Editing an antibody Fv against a Bradyrhizobium ubiquitin-like domain-containing protein

Target sequence: MTENTGSDPVEAVEHLHRAEHDLELALEKGREAAREVGEAEDELKKAIHELAHAKQFPLKVIYNGLKKPFEVRPEETVKQLLNQAIGAFGSIPNPHMLSLYNKDGEELPDGETLKQAGVKPHDELLLRPSAVKGGA

Starting Fv, with heavy (HC) and light (LC) chains each numbered sequentially: VH: EVQLVESGGGLVQPGGSLRLSCAASGFDIGDHYMHWVRQAPGKGLEWVGWIAAGDDDTDYADSVKGRFTISADTSKNTAYLQMNSLRAEDTAVYYCARLFGGDRYWGQGTLVTVSS VL: DIQMTQSPSSLSASVGDRVTITCRASQDINNKLAWYQQKPGKAPKLLIYSASSRQSGVPSRFSGSGSGTDFTLTISSLQPEDFATYYCQQNLDLRFTFGQGTKVEIK

Co-folded model of the target and the binder:
């Protein structure tokens, strides 16, 4: 009779039961982890959908006293709206030197999103030459 | 769920008038440009006009300017197309639409027939 | 107004064929172009927006390309359900204009 070996039948049965219990706990943790992954994937899909369909809003751009309406999303960049406005007005000299300005006369940085630049629904933006771009 | 439902189409004589309605659900029309687009039988799509329902601003295709008026009632979430001095060439299916990026929604259309 | 010229006005093709439809704008419209599919008695259905972005639920056999003035819709392997009329539409500004349409018919 060995006291330290797996040859003891009572100890072997107890080891089997502990192993079965540990396996069931591991499977339960695995099922819980899989459910958490599924929930995270659903939240990610929802967030991606909300970004792709972010609430659009109307605004106007003014060039030489003419107003044109546009529809935009908050995550678009100032540059994207600037390029669209230049195209829509057409025949603008030196279009690479233009910037968008808010009603307070502040130049909107091309690289910012419309949200970052503080652009709001129904804003009227000015399309006019930039001292920064003109000086370069 | 966004839905647009046009109504008010029918048969009308040349020189007559007709008012179309576009009932919107799933969004507030006051926050968007609403468009009217028409399609004559067997022909292509022709833009008619838009309204910014929140501020009463409108624009029209040259073919209808002066005869058609777009309006909106934001409390009913409904846009309207008032068509006056109708001509045979105005015969078409009329759609209302919201058209931006991947957020493009069309109604099923309402038929207007201008015939004596 | 910006004019959209679509070509061809009609074509006949067999299931499995690669189909190409072109659209030309009278001025640079950046990427502000959409493609629609329309079946008889139905409203137009959006396929492609921003020149090359495929709408959700549209099969991957549909693709759009181009920018500026020249745009292409490609159907890589035509299916029976693709027999319809296709339109391009510009939205550089809100005075939208459409191509005259391309009818795709079974050979």
């Amino acid at each position: 009779m060995t006291e330290n070996t797996g040859s003891d039948p009572v100890e072997a049965v107890e080891h089997l039961h502990r192993a079965e219990h540990d396996l069931e706990l591991a499977l339960e943790k695995g099922r819980e982890a899989a459910r958490e992954v599924g929930e995270a994937e659903d939240e990610l899909k929802k967030a991606i959908h909300e970004l792709a369909h972010a609430k659009q809003f109307p605004l106007k751009v003014i060039y030489n006293g003419l107003k044109k309406p546009f529809e935009v999303r908050p995550e678009e960049t100032v540059k994207q709206l600037l390029n669209q406005a230049i195209g829509a007005f057409g025949s603008i000299p030196n279009p690479h030197m233009l910037s968008l300005y808010n009603k307070d006369g502040e130049e909107l940085p091309d690289g910012e999103t419309l949200k970052q630049a503080g652009v709001k629904p129904h804003d009227e933006l000015l399309l006019r030459p930039s001292a920064v771009k003109g000086g370069a | 769920e966004v839905q647009l439902v046009e109504s008010g189409g029918g048969l009308v004589q040349p020189g007559g008038s007709l008012r179309l309605s576009c009932a919107a659900s799933g969004f507030d029309i006051g926050d968007h440009y609403m468009h009217w687009v028409r399609q004559a039988p067997g022909k292509g799509l022709e833009w008619v006009g838009w309204i910014a329902a929140g501020d009463d601003d409108t624009d029209y295709a040259d073919s209808v300017k002066g005869r058609f008026t777009i309006s909106a009632d934001t409390s009913k979430n409904t846009a309207y197309l008032q068509m006056n001095s109708l001509r045979a060439e105005d015969t078409a299916v009329y759609y209302c639409a919201r058209l931006f990026g991947g957020d493009r929604y069309w109604g099923q259309g309402t038929l207007v027939t201008v015939s004596s | 107004d910006i004019q959209m010229t679509q070509s061809p006005s009609s074509l006949s093709a067999s299931v499995g064929d690669r189909v190409t439809i072109t659209c030309r704008a009278s001025q640079d419209i950046n990427n502000k172009l959409a493609w629609y599919q329309q079946k008889p008695g139905k409203a137009p259905k959006l396929l492609i927006y921003s020149a090359s972005s495929r709408q959700s639920g549209v099969p991957s056999r549909f693709s759009g390309s181009g920018s500026g003035t020249d745009f292409t819709l490609t159907i890589s392997s035509l299916q029976p359900e693709d027999f319809a009329t296709y339109y391009c539409q510009q939205n550089l500004d809100l005075r939208f204009t459409f191509g005259q349409g391309t009818k795709v018919e079974i050979k």

All structures and binding effects described here come from computation, and none has been measured.

1. What happens to complex formation with HC His32 to Tyr and HC Tyr33 to Leu? Prediction: It is strongly disfavoured. In the starting design, HC His32 hydrogen-bonds to target Gln56, while HC Tyr33 lies against target Pro58, Pro69, Phe70 and Glu71 and hydrogen-bonds to the target backbone. The variant cannot be placed reliably, and neither edit can be blamed alone.

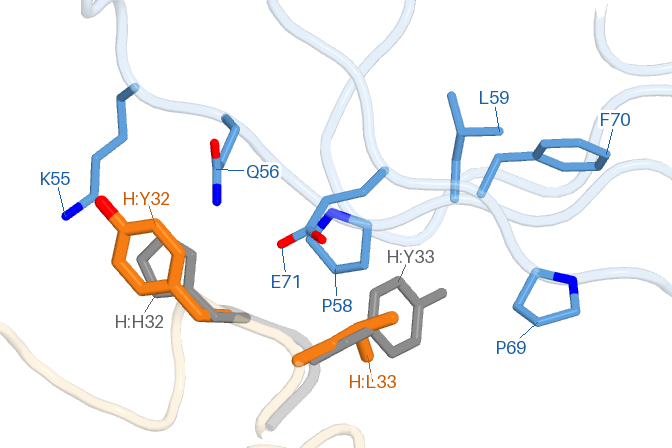
HC His32 to Tyr and Tyr33 to Leu, laid onto the earlier pose, with old side chains gray, new ones orange and target residues, including Gln56 and Pro69, blue. These views use one predicted model apiece and draw its polar contacts as dashes; some don't hold up in repeat predictions, and the text doesn't count them.

2. Does the LC Leu94 to Val variant hold the target more tightly? Prediction: Seemingly not; its grip loosens. Both side chains touch target Pro69, and contacts even appear elsewhere, including a salt bridge from HC Asp55 to target Lys60. Shorter valine may cover the proline less well, but the contacts do not explain the decline.

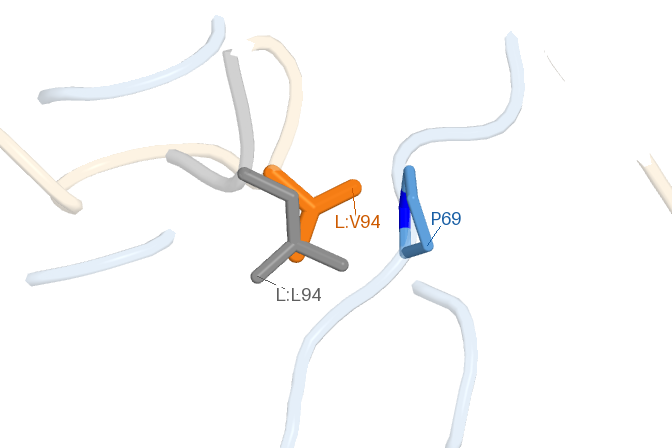
LC Leu94 to Val beside target Pro69.

3. If only improved binding counts, does LC Asp93 to Asn qualify? Prediction: It doesn't; binding drops sharply. The aspartate only grazes target Lys68 and Ala88, yet the asparagine variant has no dependable pose. Since the edit keeps the size and removes the charge, attraction to that lysine may matter.

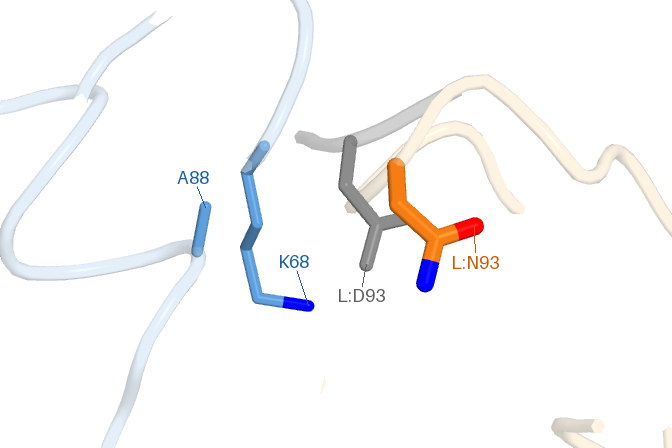
LC Asp93 to Asn near target Lys68 and Ala88.

4. How does HC Tyr33 to Arg with HC Asp55 to Asn fare against the running best? Prediction: It fares far worse, so the starting design stands. The tyrosine covers the target's strands and the aspartate brushes target His122, but their replacements cannot be positioned with confidence. Arginine may suit the proline-bearing patch poorly, or the lost negative charge may be costly.

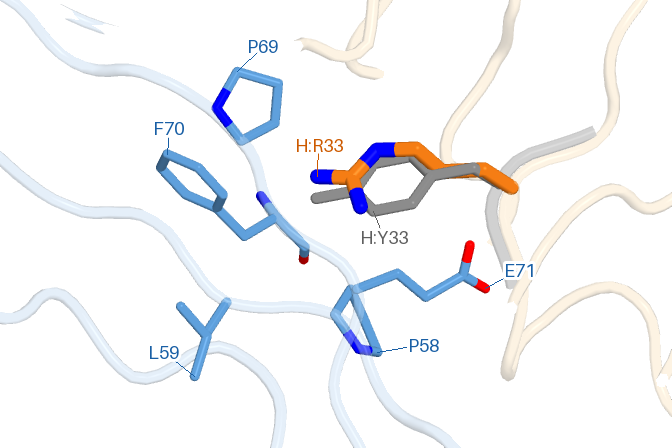
HC Tyr33 to Arg, laid onto the earlier pose, by target Pro58, Pro69 and Glu71.

5. How do HC Tyr33 to Leu and LC Leu94 to Met affect complex formation? Prediction: It is favoured, and both edits are carried forward. HC Leu33 gives up the tyrosine's hydrogen bonds but still touches target Pro69 and Glu71, bonding to the latter through its own backbone. LC Met94 keeps the contact with target Pro69. Elsewhere, HC Asp55 and Asp57 engage target Lys60, and LC Asp93 settles against target Ala88. The pair may let the loops seat better, though neither edit is isolated.

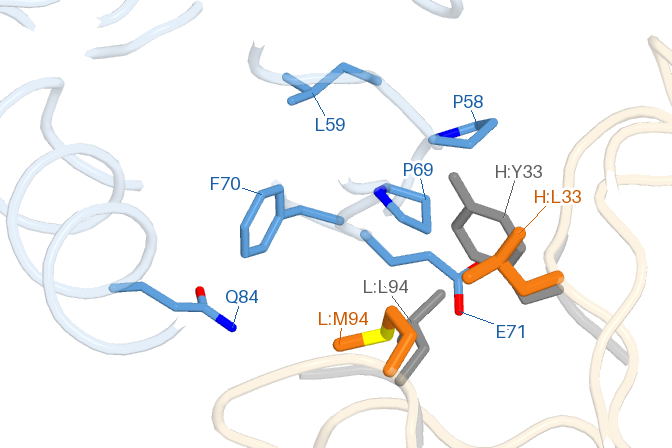
HC Tyr33 to Leu and LC Leu94 to Met around target Pro69, Phe70 and Glu71.

6. Is the hold tighter with HC Leu33 to Tyr and LC Arg54 to Leu? Prediction: Seemingly not; it weakens. Tyrosine regains target Pro58 and Phe70, but the backbone hydrogen bond to target Glu71 goes, as does the packing of LC Asp93 against target Ala88. LC position 54 makes no lasting contact either way, which makes the tyrosine the likelier cause without proving it.

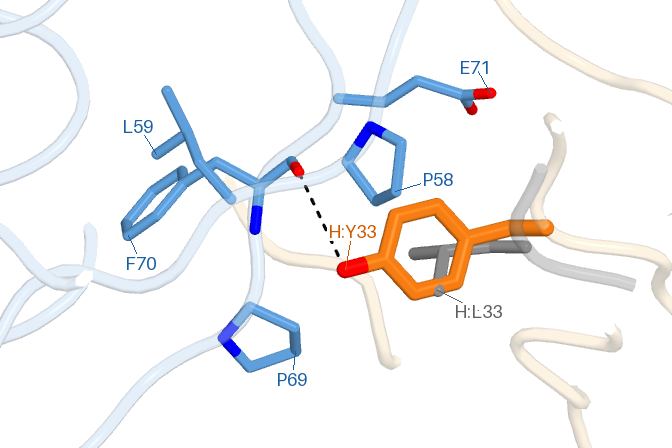
HC Leu33 to Tyr by target Pro58, Pro69, Phe70 and Glu71.

7. Do HC Phe27 to His, LC Asn30 to Thr and LC Asp93 to Tyr together qualify as an improvement? Prediction: They don't; binding falls steeply. HC position 27 stays off the target and LC position 30 remains marginal. LC Tyr93 extends the aspartate's contact with target Ala88 to Lys68, Pro69 and Phe70. The pose shifts, parting HC Leu33 from target Pro69 and HC Asp55 and Asp57 from target Lys60. The bulky ring may be displacing useful contacts.

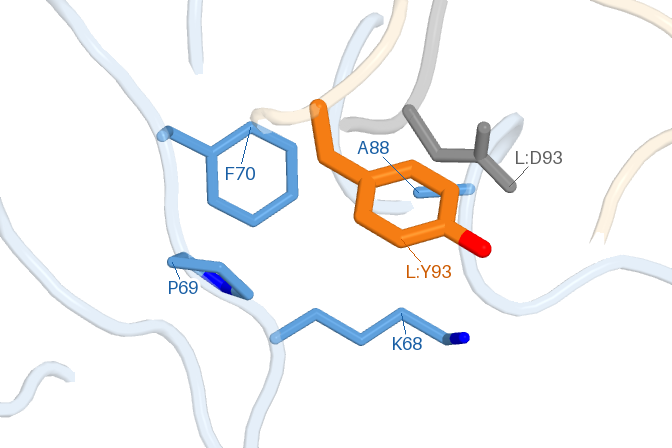
LC Asp93 to Tyr among target Lys68, Pro69, Phe70 and Ala88.

8. How does HC Phe27 to Leu compare with the running best? Prediction: It fares worse. Neither residue contacts the target consistently, yet HC His32 loses its hydrogen bond to target Gln56, while HC Arg98 gains a salt bridge to target Glu71. The effect looks indirect, perhaps because phenylalanine supports the shape of the first HC binding loop.

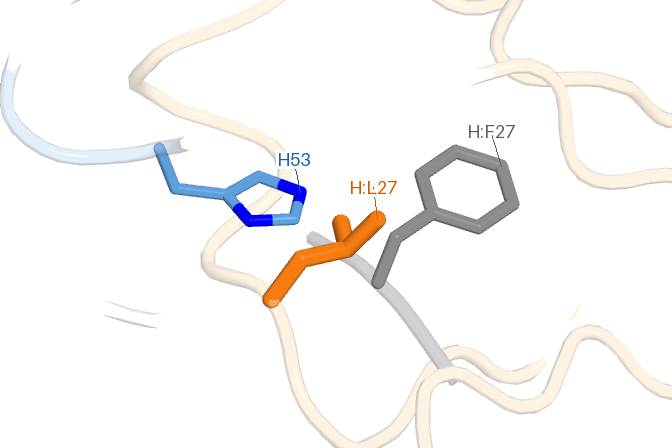
HC Phe27 to Leu, shown with target His53.

9. What does LC Leu92 to Ile do to complex formation? Prediction: It is disfavoured. Both isomers rest against target Gln84, Gly87 and Ala88, with a backbone hydrogen bond to the glutamine. Farther off, HC Asp55 trades its salt bridge with target Lys60 for a hydrogen bond to target His122, and HC Asp103 bonds to target Gln56. The local contacts offer no explanation, though the lost salt bridge may contribute.

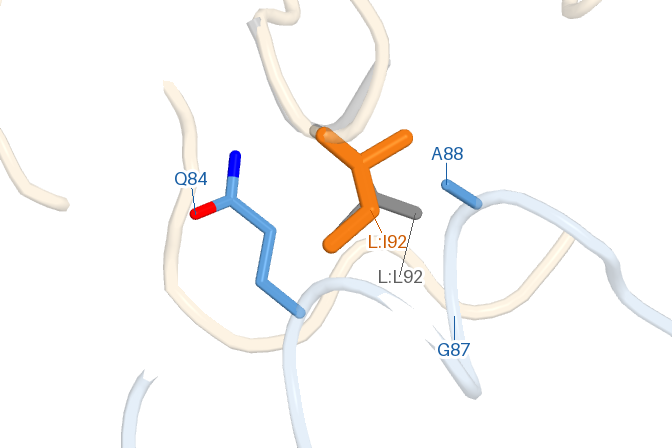
LC Leu92 to Ile against target Gln84, Gly87 and Ala88.

10. Does the LC Lys32 to Tyr variant grip the target more firmly? Prediction: Seemingly yes, and it becomes the running best. Both residues lean on Gln84 in the target's helix, and no new contact appears. A flat aromatic ring plausibly gives the glutamine a broader surface than flexible lysine does, without the cost of partly burying a charge.

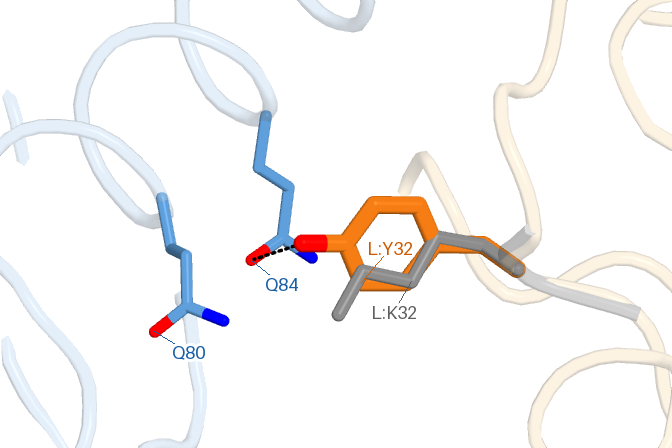
LC Lys32 to Tyr beside target Gln80 and Gln84.

11. With better binding as the requirement, does HC His32 to Tyr qualify? Prediction: It doesn't; binding is about flat, and histidine stays. Its hydrogen bonds to target Gln56 and Glu71 give way to tyrosine packing against target Lys55 and Gln56, apparently an even trade. HC Leu33 is present here too, so the first variant's steep decline seems to depend on the surrounding sequence.

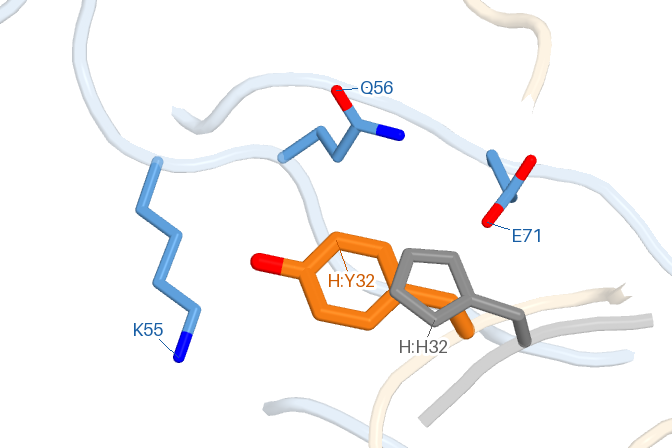
HC His32 to Tyr near target Lys55, Gln56 and Glu71.

12. How does a variant with HC Asp31 to Leu, LC Tyr32 to Arg and LC Leu92 to Trp fare? Prediction: It fares far worse than the running best. Beforehand, HC Asp31 forms a salt bridge with target Lys55, and both LC residues sit against the target's helix. Afterwards, no trustworthy pose emerges. The lost charge pair, a positive charge returning to LC position 32 and tryptophan's bulk could each contribute.

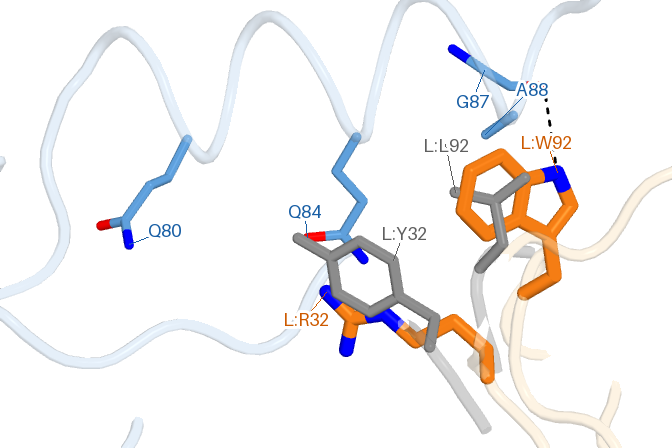
LC Leu92 to Trp and Tyr32 to Arg by target Gln80, Gln84, Gly87 and Ala88.

13. How does complex formation respond to HC Gly30 to Thr, HC Ala52 to Asp and LC Arg54 to Leu? Prediction: It is favoured, and all three edits are kept. HC Thr30 makes a backbone hydrogen bond to target His122, which glycine only skims. Where alanine hardly reaches target Lys60, HC Asp52 forms a salt bridge and also touches target Pro58. LC position 54 remains off the interface, and HC His32 loses its bond to target Glu71. The new charge pair is a plausible contributor, though the credit cannot be divided.

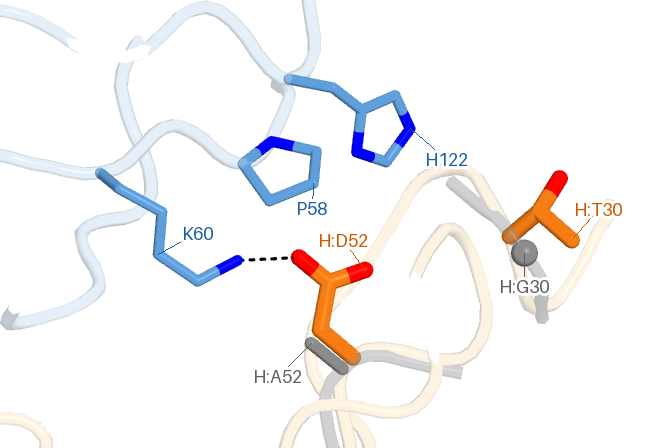
HC Ala52 to Asp and Gly30 to Thr with target Pro58, Lys60 and His122.

14. Do HC Gly54 to Glu, LC Leu92 to Phe and LC Asp93 to His tighten the hold? Prediction: Seemingly not; it loosens greatly. HC Glu54 meets target His122 more fully than glycine, and LC Phe92 keeps leucine's helix contacts. However, LC His93 touches target Ala88 in place of the salt bridge that aspartate now makes with target Lys68, and HC Asp57 leaves target Lys60. Losing the LC charge is a reasonable suspect, consistent with the other replacements there.

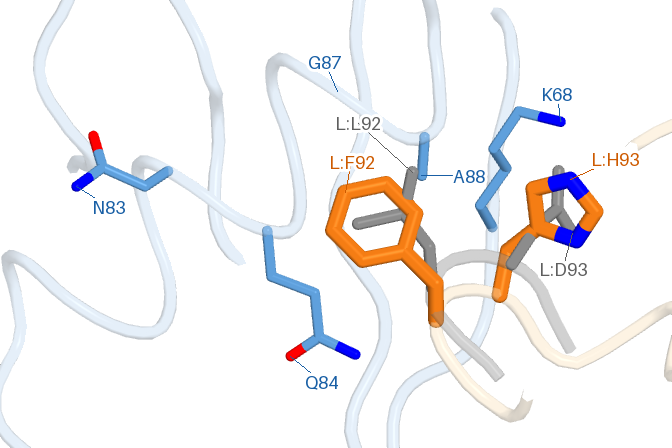
LC Leu92 to Phe and Asp93 to His near target Lys68, Gln84 and Ala88.

The overall best is variant 13, predicted to bind far better than the start. It carries HC Gly30 to Thr, Tyr33 to Leu and Ala52 to Asp, plus LC Lys32 to Tyr, Arg54 to Leu and Leu94 to Met.

Final sequence: VH: EVQLVESGGGLVQPGGSLRLSCAASGFDITDHLMHWVRQAPGKGLEWVGWIDAGDDDTDYADSVKGRFTISADTSKNTAYLQMNSLRAEDTAVYYCARLFGGDRYWGQGTLVTVSS VL: DIQMTQSPSSLSASVGDRVTITCRASQDINNYLAWYQQKPGKAPKLLIYSASSLQSGVPSRFSGSGSGTDFTLTISSLQPEDFATYYCQQNLDMRFTFGQGTKVEIK

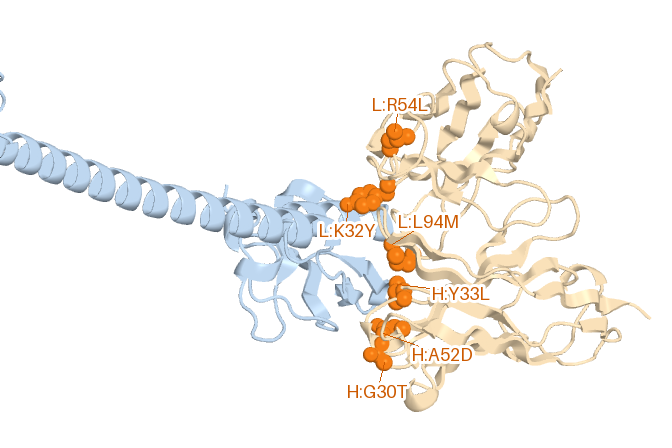
The final complex, with the target pale blue, the binder pale orange and side chains that differ from the start as orange spheres.

What does this target want from a binder? The predictions favour nonpolar cover for its strands, with HC Leu33, HC Trp50 and LC Met94 around target Pro69, and HC Phe100 along target Glu71 to Arg73. On the helix around target Gln84, they favour aromatic LC Tyr32 and aliphatic LC Leu92. They also favour acidic partners for its basic residues: HC Asp52 and Asp55 for target Lys60, LC Asp93 for target Lys68, and HC Asp103 for target Arg73. Among the kept edits, only LC Tyr32 shows its benefit alone.

The predictions argue against removing the charge at LC position 93, placing isoleucine at LC 92 or valine at LC 94, and replacing HC Phe27. Large aromatics at LC 92 and arginine at HC 33 also look risky, though they appear only alongside other edits.